Client: My target is the nucleoid-associated protein THC_1489 from Caldimicrobium: MQLPKELQKLFKEVQRMQKKMEETTKALEEKTVTVQVGGGMVKVTANGRQEILAIEVEEELLKPEEREMLQDLIVAGVNEALKKVKVMMEEEMAKITGGLALPPGFKLPGF
My starting design is an antibody Fv: VH: QVKLVESGGGVVQPGRSLRLSCEASGFTVSKYNMHWVRQAPGKGLEWVAVIQRKEGKKYYADSVKGRFTISRDNSKNTVFMQMDSLRAEDTAVYYCHRSQLLKSLGDDYWGQGTLVTVSS VL: DIQMTQSPSTLSASVGDRVTITCRASQFIHKFLAWYQQKPGKAPKLLIYKASTLESGVPSRFSGSGSETHFTLTISSLQPDDVATYYCQETLGDKRTFGQGTKVEIK

Backbone model:
């Protein structure tokens, strides 16, 4: 039975992956994603820390009759921006793990 | 009165090119997102491309990306679509479409369509 | 990209019947859905936008409902003038994907 030897290899590999994930997360913190919704009526920019940095709206949405549309597009734009940031982070982390499942209790930094 | 008139359709062989025009009257094309939508004979509607208002950002359906180019000439109030490397599956009626999103931008309008037939 | 799936493909009903057409989006699109009517040989006509708002001049027997990923178009009392093909279209993204269409016929 070689449990201690196999466990040692697993722990070392997990530690190496965790360190690379932390380094990758830090490098991605300043990277931004900009999305648009409503045919360009609303644009939202988010970063790798999942912070919303900017919301740009077209002047036509600032009219009183467009209040509901503006609110709906902001919600859609923020959700889309955060989704694209999450996909970006997951894709970069998958490169580090090679697509393997993480051990129980192991979590991605910032999630 | 808002009007959209498509032209430039015809019969061409596979691998050839065509240029479609959509001449607009009654409004300024650069203030609206302008779309091309096609419909193959007996089939449903397929969105093809958009040129967005103002800066003119462009998006394409995957089926035409790299082969079709949407553009506009504001001095002629006209939207174009250059169709290169045409295939049999591009055979369709092509509609020019001004889409509505906001009440303040007015109503939705379509042209009458222009037929493109790609056959050997 | 967002895929739009309509059902049924063809629907036959009698004048006066309540008709319901459904549309499913492959991802969350909030209320950004439009319904179009197309008669043979004619360009499509917008009926409903934002899932439930009737376009100007559209008869009140047409109504839309739904949000997120499931949407319906209802004709409360089918009329002969309503024989057409109906399309849903997502309007959230830059690519305005259509459903495959539903042909409505009178028995």
């Amino acid at each position: 039975m070689q449990l201690p030897k196999e466990l040692q290899k697993l722990f070392k590999e997990v530690q190496r992956m965790q360190k690379k994930m932390e380094e990758t997360t830090k490098a991605l913190e300043e990277k931004t994603v900009t999305v648009q919704v409503g045919g360009g009526m609303v644009k939202v920019t988010a970063n790798g820390r999942q912070e919303i940095l900017a919301i740009e709206v077209e002047e036509e949405l600032l009219k009183p009759e467009e209040r509901e549309m503006l609110q709906d597009l902001i919600v859609a734009g923020v959700n889309e921006a955060l989704k694209k940031v999450k996909v970006m982070m997951e894709e970069e982390m998958a490169k580090i793990t090679g697509g393997l499942a993480l051990p129980p209790g192991f979590k991605l930094p910032g999630f | 009165q808002v009007k959209l008139v498509e032209s430039g359709g015809g019969v061409v062989q596979p691998g050839r090119s065509l240029r479609l025009s959509c001449e607009a009257s009654g409004f300024t094309v650069s203030k609206y997102n302008m779309h091309w939508v096609r419909q193959a004979p007996g089939k449903g509607l397929e969105w093809v491309a958009v040129i967005q208002r103002k800066e003119g950002k462009k998006y394409y359906a995957d089926s035409v990306k790299g082969r079709f180019t949407i553009s506009r000439d504001n001095s002629k109030n006209t939207v174009f679509m250059q169709m290169d490397s045409l295939r049999a599956e591009d055979t369709a009626v092509y509609y020019c479409h001004r889409s509505q999103l906001l009440k303040s931008l007015g109503d939705d309008y379509w042209g009458q369509g222009t037929l493109v037939t790609v056959s050997s | 990209d967002i895929q739009m799936t309509q059902s049924p493909s063809t629907l036959s009903a009698s004048v006066g019947d309540r008709v319901t057409i459904t549309c499913r989006a492959s991802q969350f699109i909030h209320k950004f859905l439009a319904w179009y009517q197309q008669k043979p040989g004619k360009a499509p006509k917008l009926l409903i936008y934002k899932a439930s708002t009737l376009e100007s001049g559209v008869p009140s027997r047409f109504s839309g409902s739904g949000s997120e990923t499931h949407f319906t178009l209802t004709i409360s009392s089918l009329q002969p003038d309503d024989v057409a093909t109906y399309y849903c279209q997502e309007t959230l993204g830059d690519k305005r994907t259509f459903g495959q269409g539903t042909k409505v016929e009178i028995k």
How does it sit on the target?

Consultant: Every structure and binding effect here is inferred by computation, not measured. H: and L: mark the binder's heavy and light chains, numbered sequentially, and residues without a prefix are the target's. CDR-H2 reaches strand residue Q36 and the acidic E58 and E60. CDR-H3 lies over M41 and the stretch from E60 to M69. The light chain covers the helix from E68 to A76, with CDR-L3 beside V37 and G38. Each mutant is compared with the template, meaning the best design so far.

Client: Is H:Q52S harmful or helpful?

Consultant: Neither, the prediction suggests. In CDR-H2, H:Q52 hydrogen-bonds to Q36 and the backbone of G39. The shorter serine keeps no lasting contact, while L:H30 picks up N79. Those hydrogen bonds seem dispensable in this mutant.

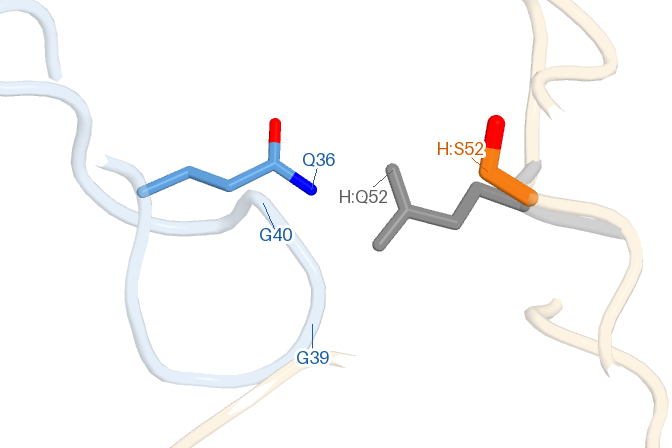
H:Q52S near Q36, G39 and G40, with the old side chain in gray, the new one in orange and target residues in blue. The close-ups each come from a single predicted structure, whose polar contacts are dashed; the text counts only contacts that most of the models share.

Client: Would H:Y59G strengthen the binder's grip?

Consultant: No, predicted binding stays roughly where it was. This CDR-H2 tyrosine hydrogen-bonds to Q36, which glycine cannot reach. L:D94 also stops resting against Q36, and H:L101 leaves M41. H:K57 now lies against Q36, perhaps compensating.

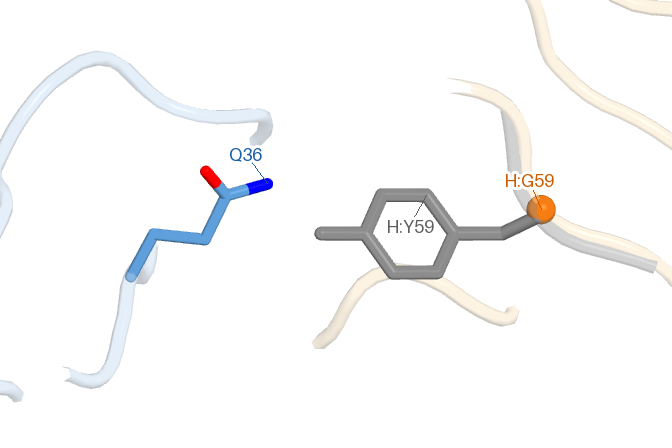
H:Y59G beside Q36.

Client: True or false: H:S104P binds less tightly than the template.

Consultant: True, it is predicted to bind less tightly. In CDR-H3, H:S104 rests against K63 and hydrogen-bonds to E66 through its backbone. Proline only grazes E66, H:L102 loses that residue, and H:R53 and H:L101 come off M41. Proline lacks a backbone NH and restricts the chain, so it probably disturbs the loop's fit.

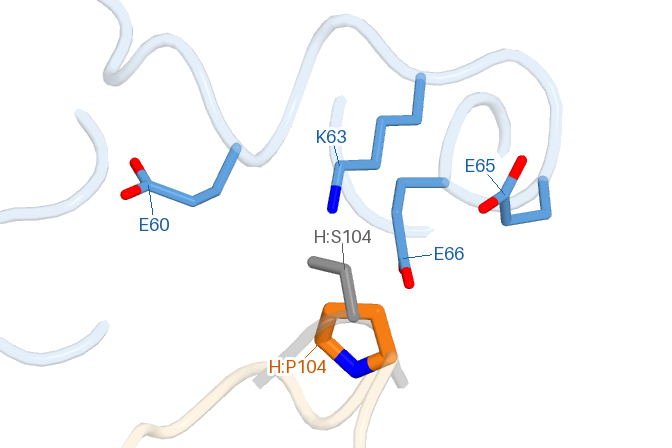
H:S104P with E60, K63, E65 and E66.

Client: Is the binder improved by L:L92G?

Consultant: It appears not; modelled binding worsens. This CDR-L3 leucine nestles against V37 and shares a backbone-to-backbone hydrogen bond with G38. Glycine keeps the bond but gives up V37, suggesting that the hydrophobic contact matters in its own right.

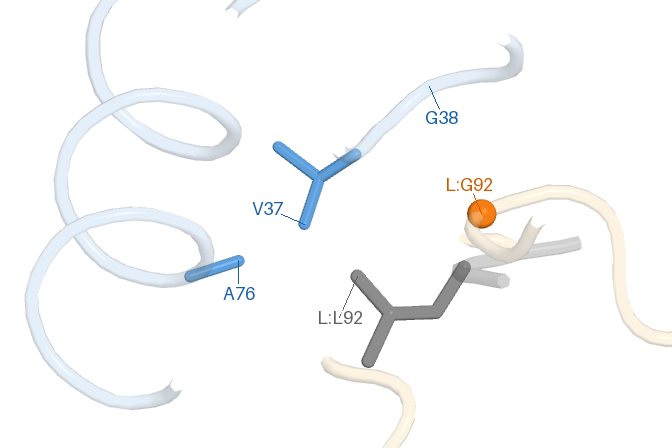
L:L92G with V37, G38 and A76.

Client: Is the L:F32M mutant predicted to be the better binder?

Consultant: No, it is predicted to be comparable. In CDR-L1, L:F32 lies against M69, D72 and L73 on the helix. Methionine keeps the hydrophobic partners M69 and L73 but drops D72, and H:L101 leaves M41. A flexible nonpolar side chain seems able to stand in for the ring.

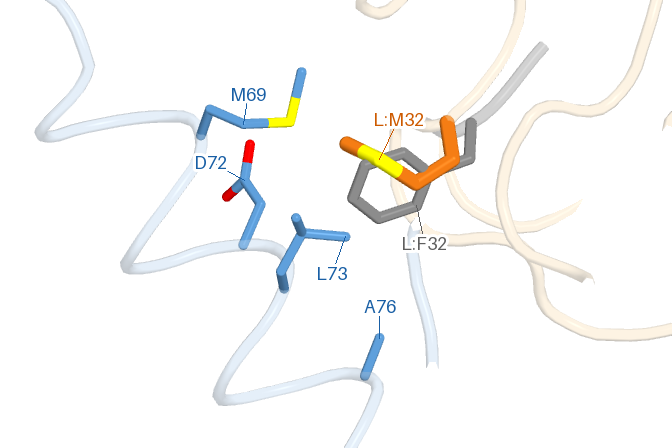
L:F32M against M69, D72, L73 and A76.

Client: Does H:S104E harm or help?

Consultant: Apparently neither, in the model. Serine's contacts with K63 and E66 give way to a negative charge near the equally negative E65 and E66. H:K103 loses its backbone bond to E66 and H:R53 leaves M41, while H:L105 gains M41 and L:L92 gains A76. The gains may offset the losses. Since glutamate is tolerated, proline's cost more likely comes from its backbone constraints than from removing serine.

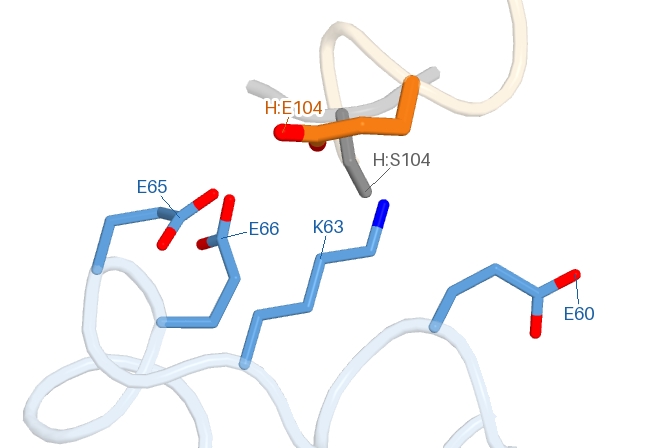
H:S104E with E60, K63, E65 and E66.

Client: Would L:L92V tighten the hold on the target?

Consultant: No, it is expected to weaken it. Like glycine, valine keeps the backbone bond to G38 and loses V37. Being hydrophobic is apparently not enough, and the position seems to need leucine's reach.

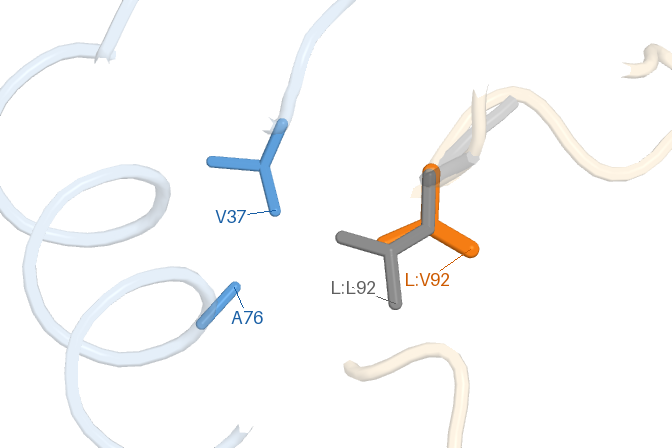
L:L92V near V37 and A76.

Client: True or false: H:Y59H binds more weakly than the template.

Consultant: False; computed binding is roughly equal. Histidine only brushes Q36, where tyrosine makes a hydrogen bond. Together with the glycine mutant, this suggests that the bond contributes little.

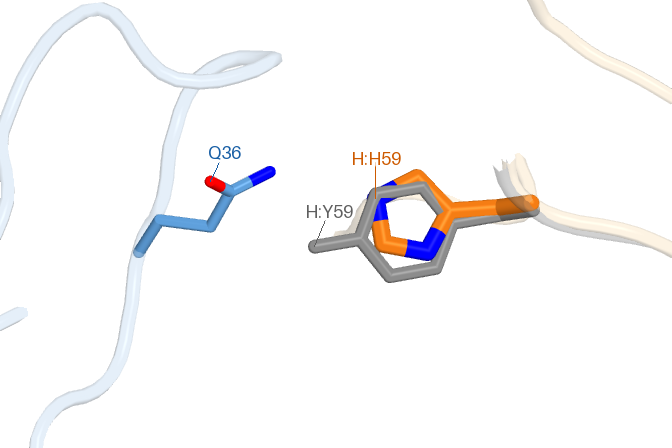
H:Y59H beside Q36.

Client: Does H:L102R improve the binder?

Consultant: It seems not; predicted binding falls. This CDR-H3 leucine sits among M41, E60, L61, E66 and M69. Arginine keeps M41 and the glutamates but loses L61 and M69, and H:R53 leaves M41. Despite the nearby acids, arginine forms no salt bridge. I infer that this spot is better filled by a nonpolar side chain.

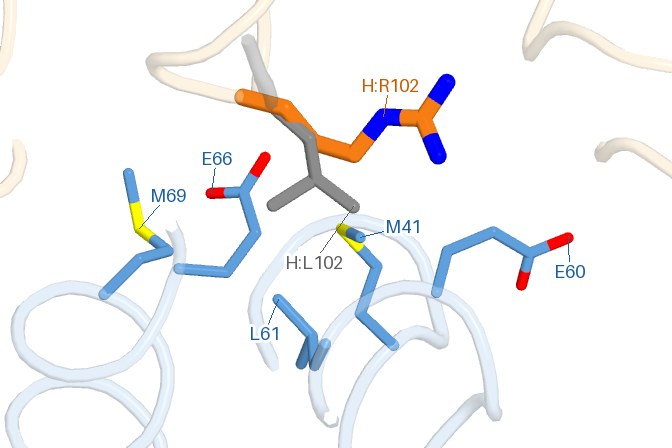
H:L102R among M41, E60, L61, E66 and M69.

Client: Is H:Q52T predicted to make a better binder?

Consultant: No, it is predicted to be worse. Threonine loses the bonds to Q36 and G39, but so does the tolerated serine, so that alone cannot explain it. Here H:L101 also leaves G38, L:L92 leaves V37 and L:D94 no longer rests against Q36. New contacts, H:N33 against G39 and a salt bridge from H:E55 to K43, apparently do not compensate. Threonine's branched shape may unsettle the fit along this strand.

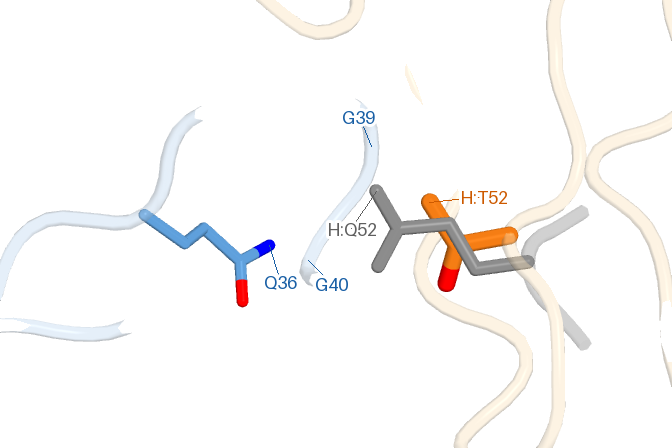
H:Q52T near Q36, G39 and G40.

Client: Is H:L102H helpful or harmful?

Consultant: Harmful, going by the prediction. Histidine hydrogen-bonds to E66 and still touches M69, but gives up M41, E60 and L61. H:K103 and H:S104 lose their backbone bonds to E66, and H:L105 replaces H:R53 against M41. Both polar replacements lose L61, which supports a preference for hydrophobic packing here.

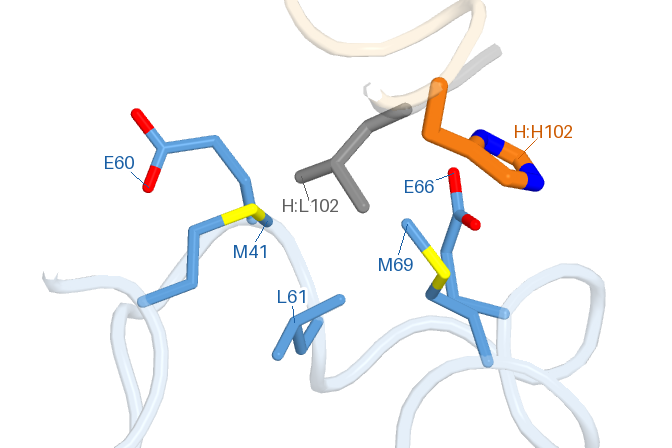
H:L102H among M41, E60, L61, E66 and M69.

Client: Would L:R96S strengthen the grip?

Consultant: Yes, it is predicted to strengthen binding, and this mutant becomes the template. The CDR-L3 arginine only skims G38 and G39, and serine makes no lasting contact. Elsewhere, L:H30 gains N79, L:F32 gains A76 and L:L92 gains E80, while H:L101 leaves G38 and H:L102 leaves M69. Removing a bulky side chain beside the glycine loop may let the light chain settle better against the helix.

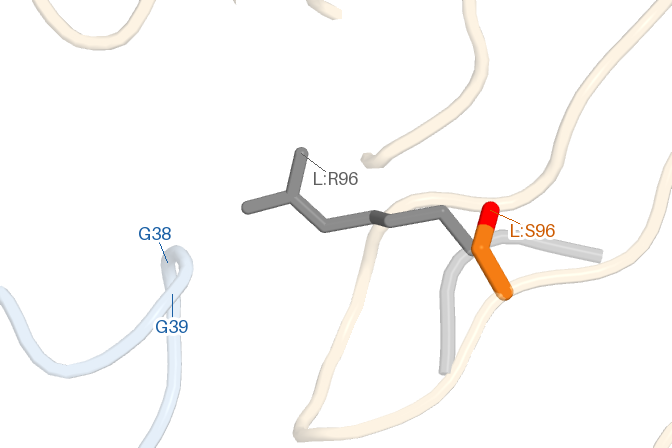
L:R96S near G38 and G39.

Client: True or false: adding L:L92A gives looser binding than the new template.

Consultant: True, predicted binding is much weaker. Leucine now touches E80 as well as V37, and still bonds to G38. Alanine loses that bond and E80, and only grazes V37 and G38. L:H30 also leaves N79, and L:K50 in CDR-L2 loses the salt bridges it makes to E68 and D72 in this template. The leucine seems to help seat the whole light chain.

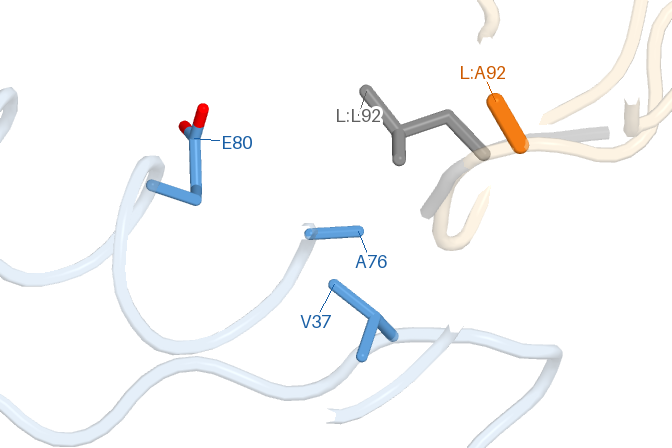
L:L92A with V37, A76 and E80.

Client: Is the template improved by H:K103R?

Consultant: It appears not; modelled binding hardly moves. This CDR-H3 residue bonds to E66 through its backbone, which arginine does just as lysine does. Exchanging one positive side chain for another adds no contact.

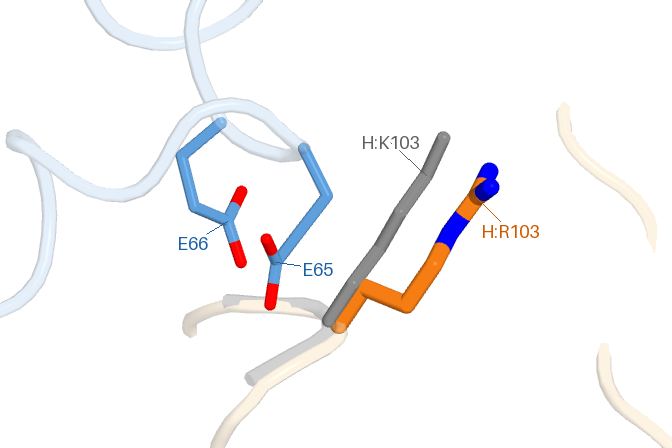
H:K103R near E65 and E66.

Client: Is the L:H30Y mutant predicted to be the better binder?

Consultant: Yes, it is predicted to be better, and it becomes the template, with L:R96S retained. In CDR-L1, the histidine lies against A76 and N79 and hydrogen-bonds to E80. Tyrosine keeps all of that and also presses against E80, although H:R53 leaves M41. The larger ring probably covers more of the helix while still offering a hydrogen-bond donor.

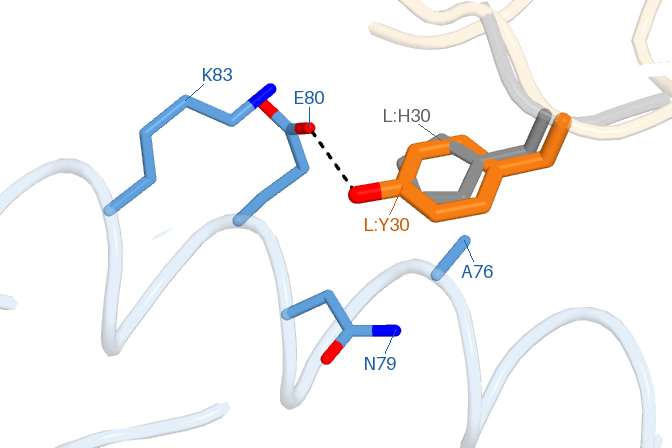
L:H30Y with A76, N79, E80 and K83.

Client: Is H:D107P harmful or helpful?

Consultant: Very harmful, by the prediction. Neither aspartate nor proline has a lasting target contact at this CDR-H3 position, so the effect looks indirect. H:L102 leaves L61, H:K103 loses its bond to E66 and H:K54 loses a salt bridge to E60, although L:Y30 gains V75 and a hydrogen bond to N79. Proline may reshape the loop that positions H:L102.

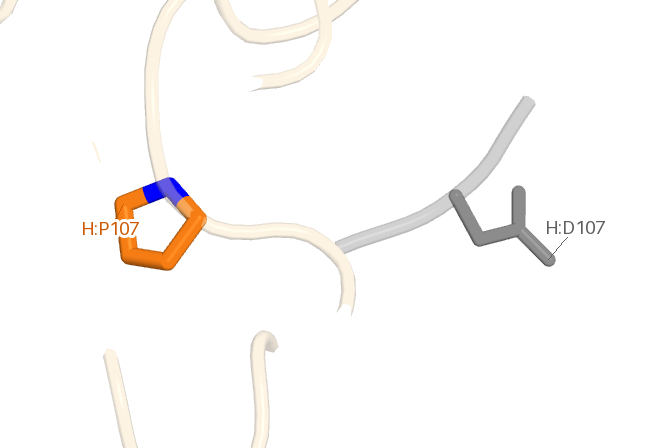
H:D107P, with the old binder laid onto the new pose and no target residue close enough to draw.

Client: Which design comes out best overall?

Consultant: The one carrying L:R96S and L:H30Y: VH: QVKLVESGGGVVQPGRSLRLSCEASGFTVSKYNMHWVRQAPGKGLEWVAVIQRKEGKKYYADSVKGRFTISRDNSKNTVFMQMDSLRAEDTAVYYCHRSQLLKSLGDDYWGQGTLVTVSS VL: DIQMTQSPSTLSASVGDRVTITCRASQFIYKFLAWYQQKPGKAPKLLIYKASTLESGVPSRFSGSGSETHFTLTISSLQPDDVATYYCQETLGDKSTFGQGTKVEIK
It is predicted to bind far better than the starting design, with moderate confidence in the modelled interface.

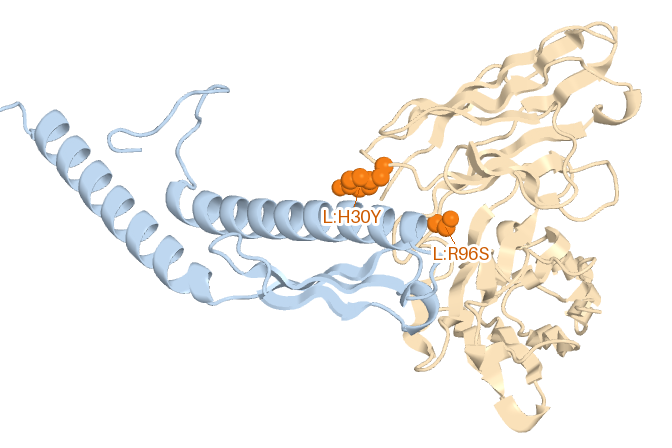
The final complex, with the target in pale blue, the binder in pale orange and the changed side chains as orange spheres.

Client: So what does this target want from a binder?

Consultant: The predictions favor leucine at H:102, against M41 and L61, and leucine at L:92, reaching V37 and E80 while its backbone bonds to G38. On the helix, they favor tyrosine at L:30 for A76, N79 and E80, and a sizeable nonpolar residue at L:32, where phenylalanine and methionine fare alike in the starting design. At L:96, beside the glycine loop, small serine is preferred to arginine.

Around these positions, the final model pairs H:R53 and H:K54 with E58 and E60, L:K31 with D72, and L:K50 with E68 and D72. Positive charge therefore looks well suited there, though no mutant tests it directly. The hydrogen bonds from H:Q52 and H:Y59 appear optional.

The predictions argue against shortening L:L92, putting a polar or charged residue at H:102, using threonine at H:52, and placing proline at H:104 or H:107, even though the latter lies away from the target.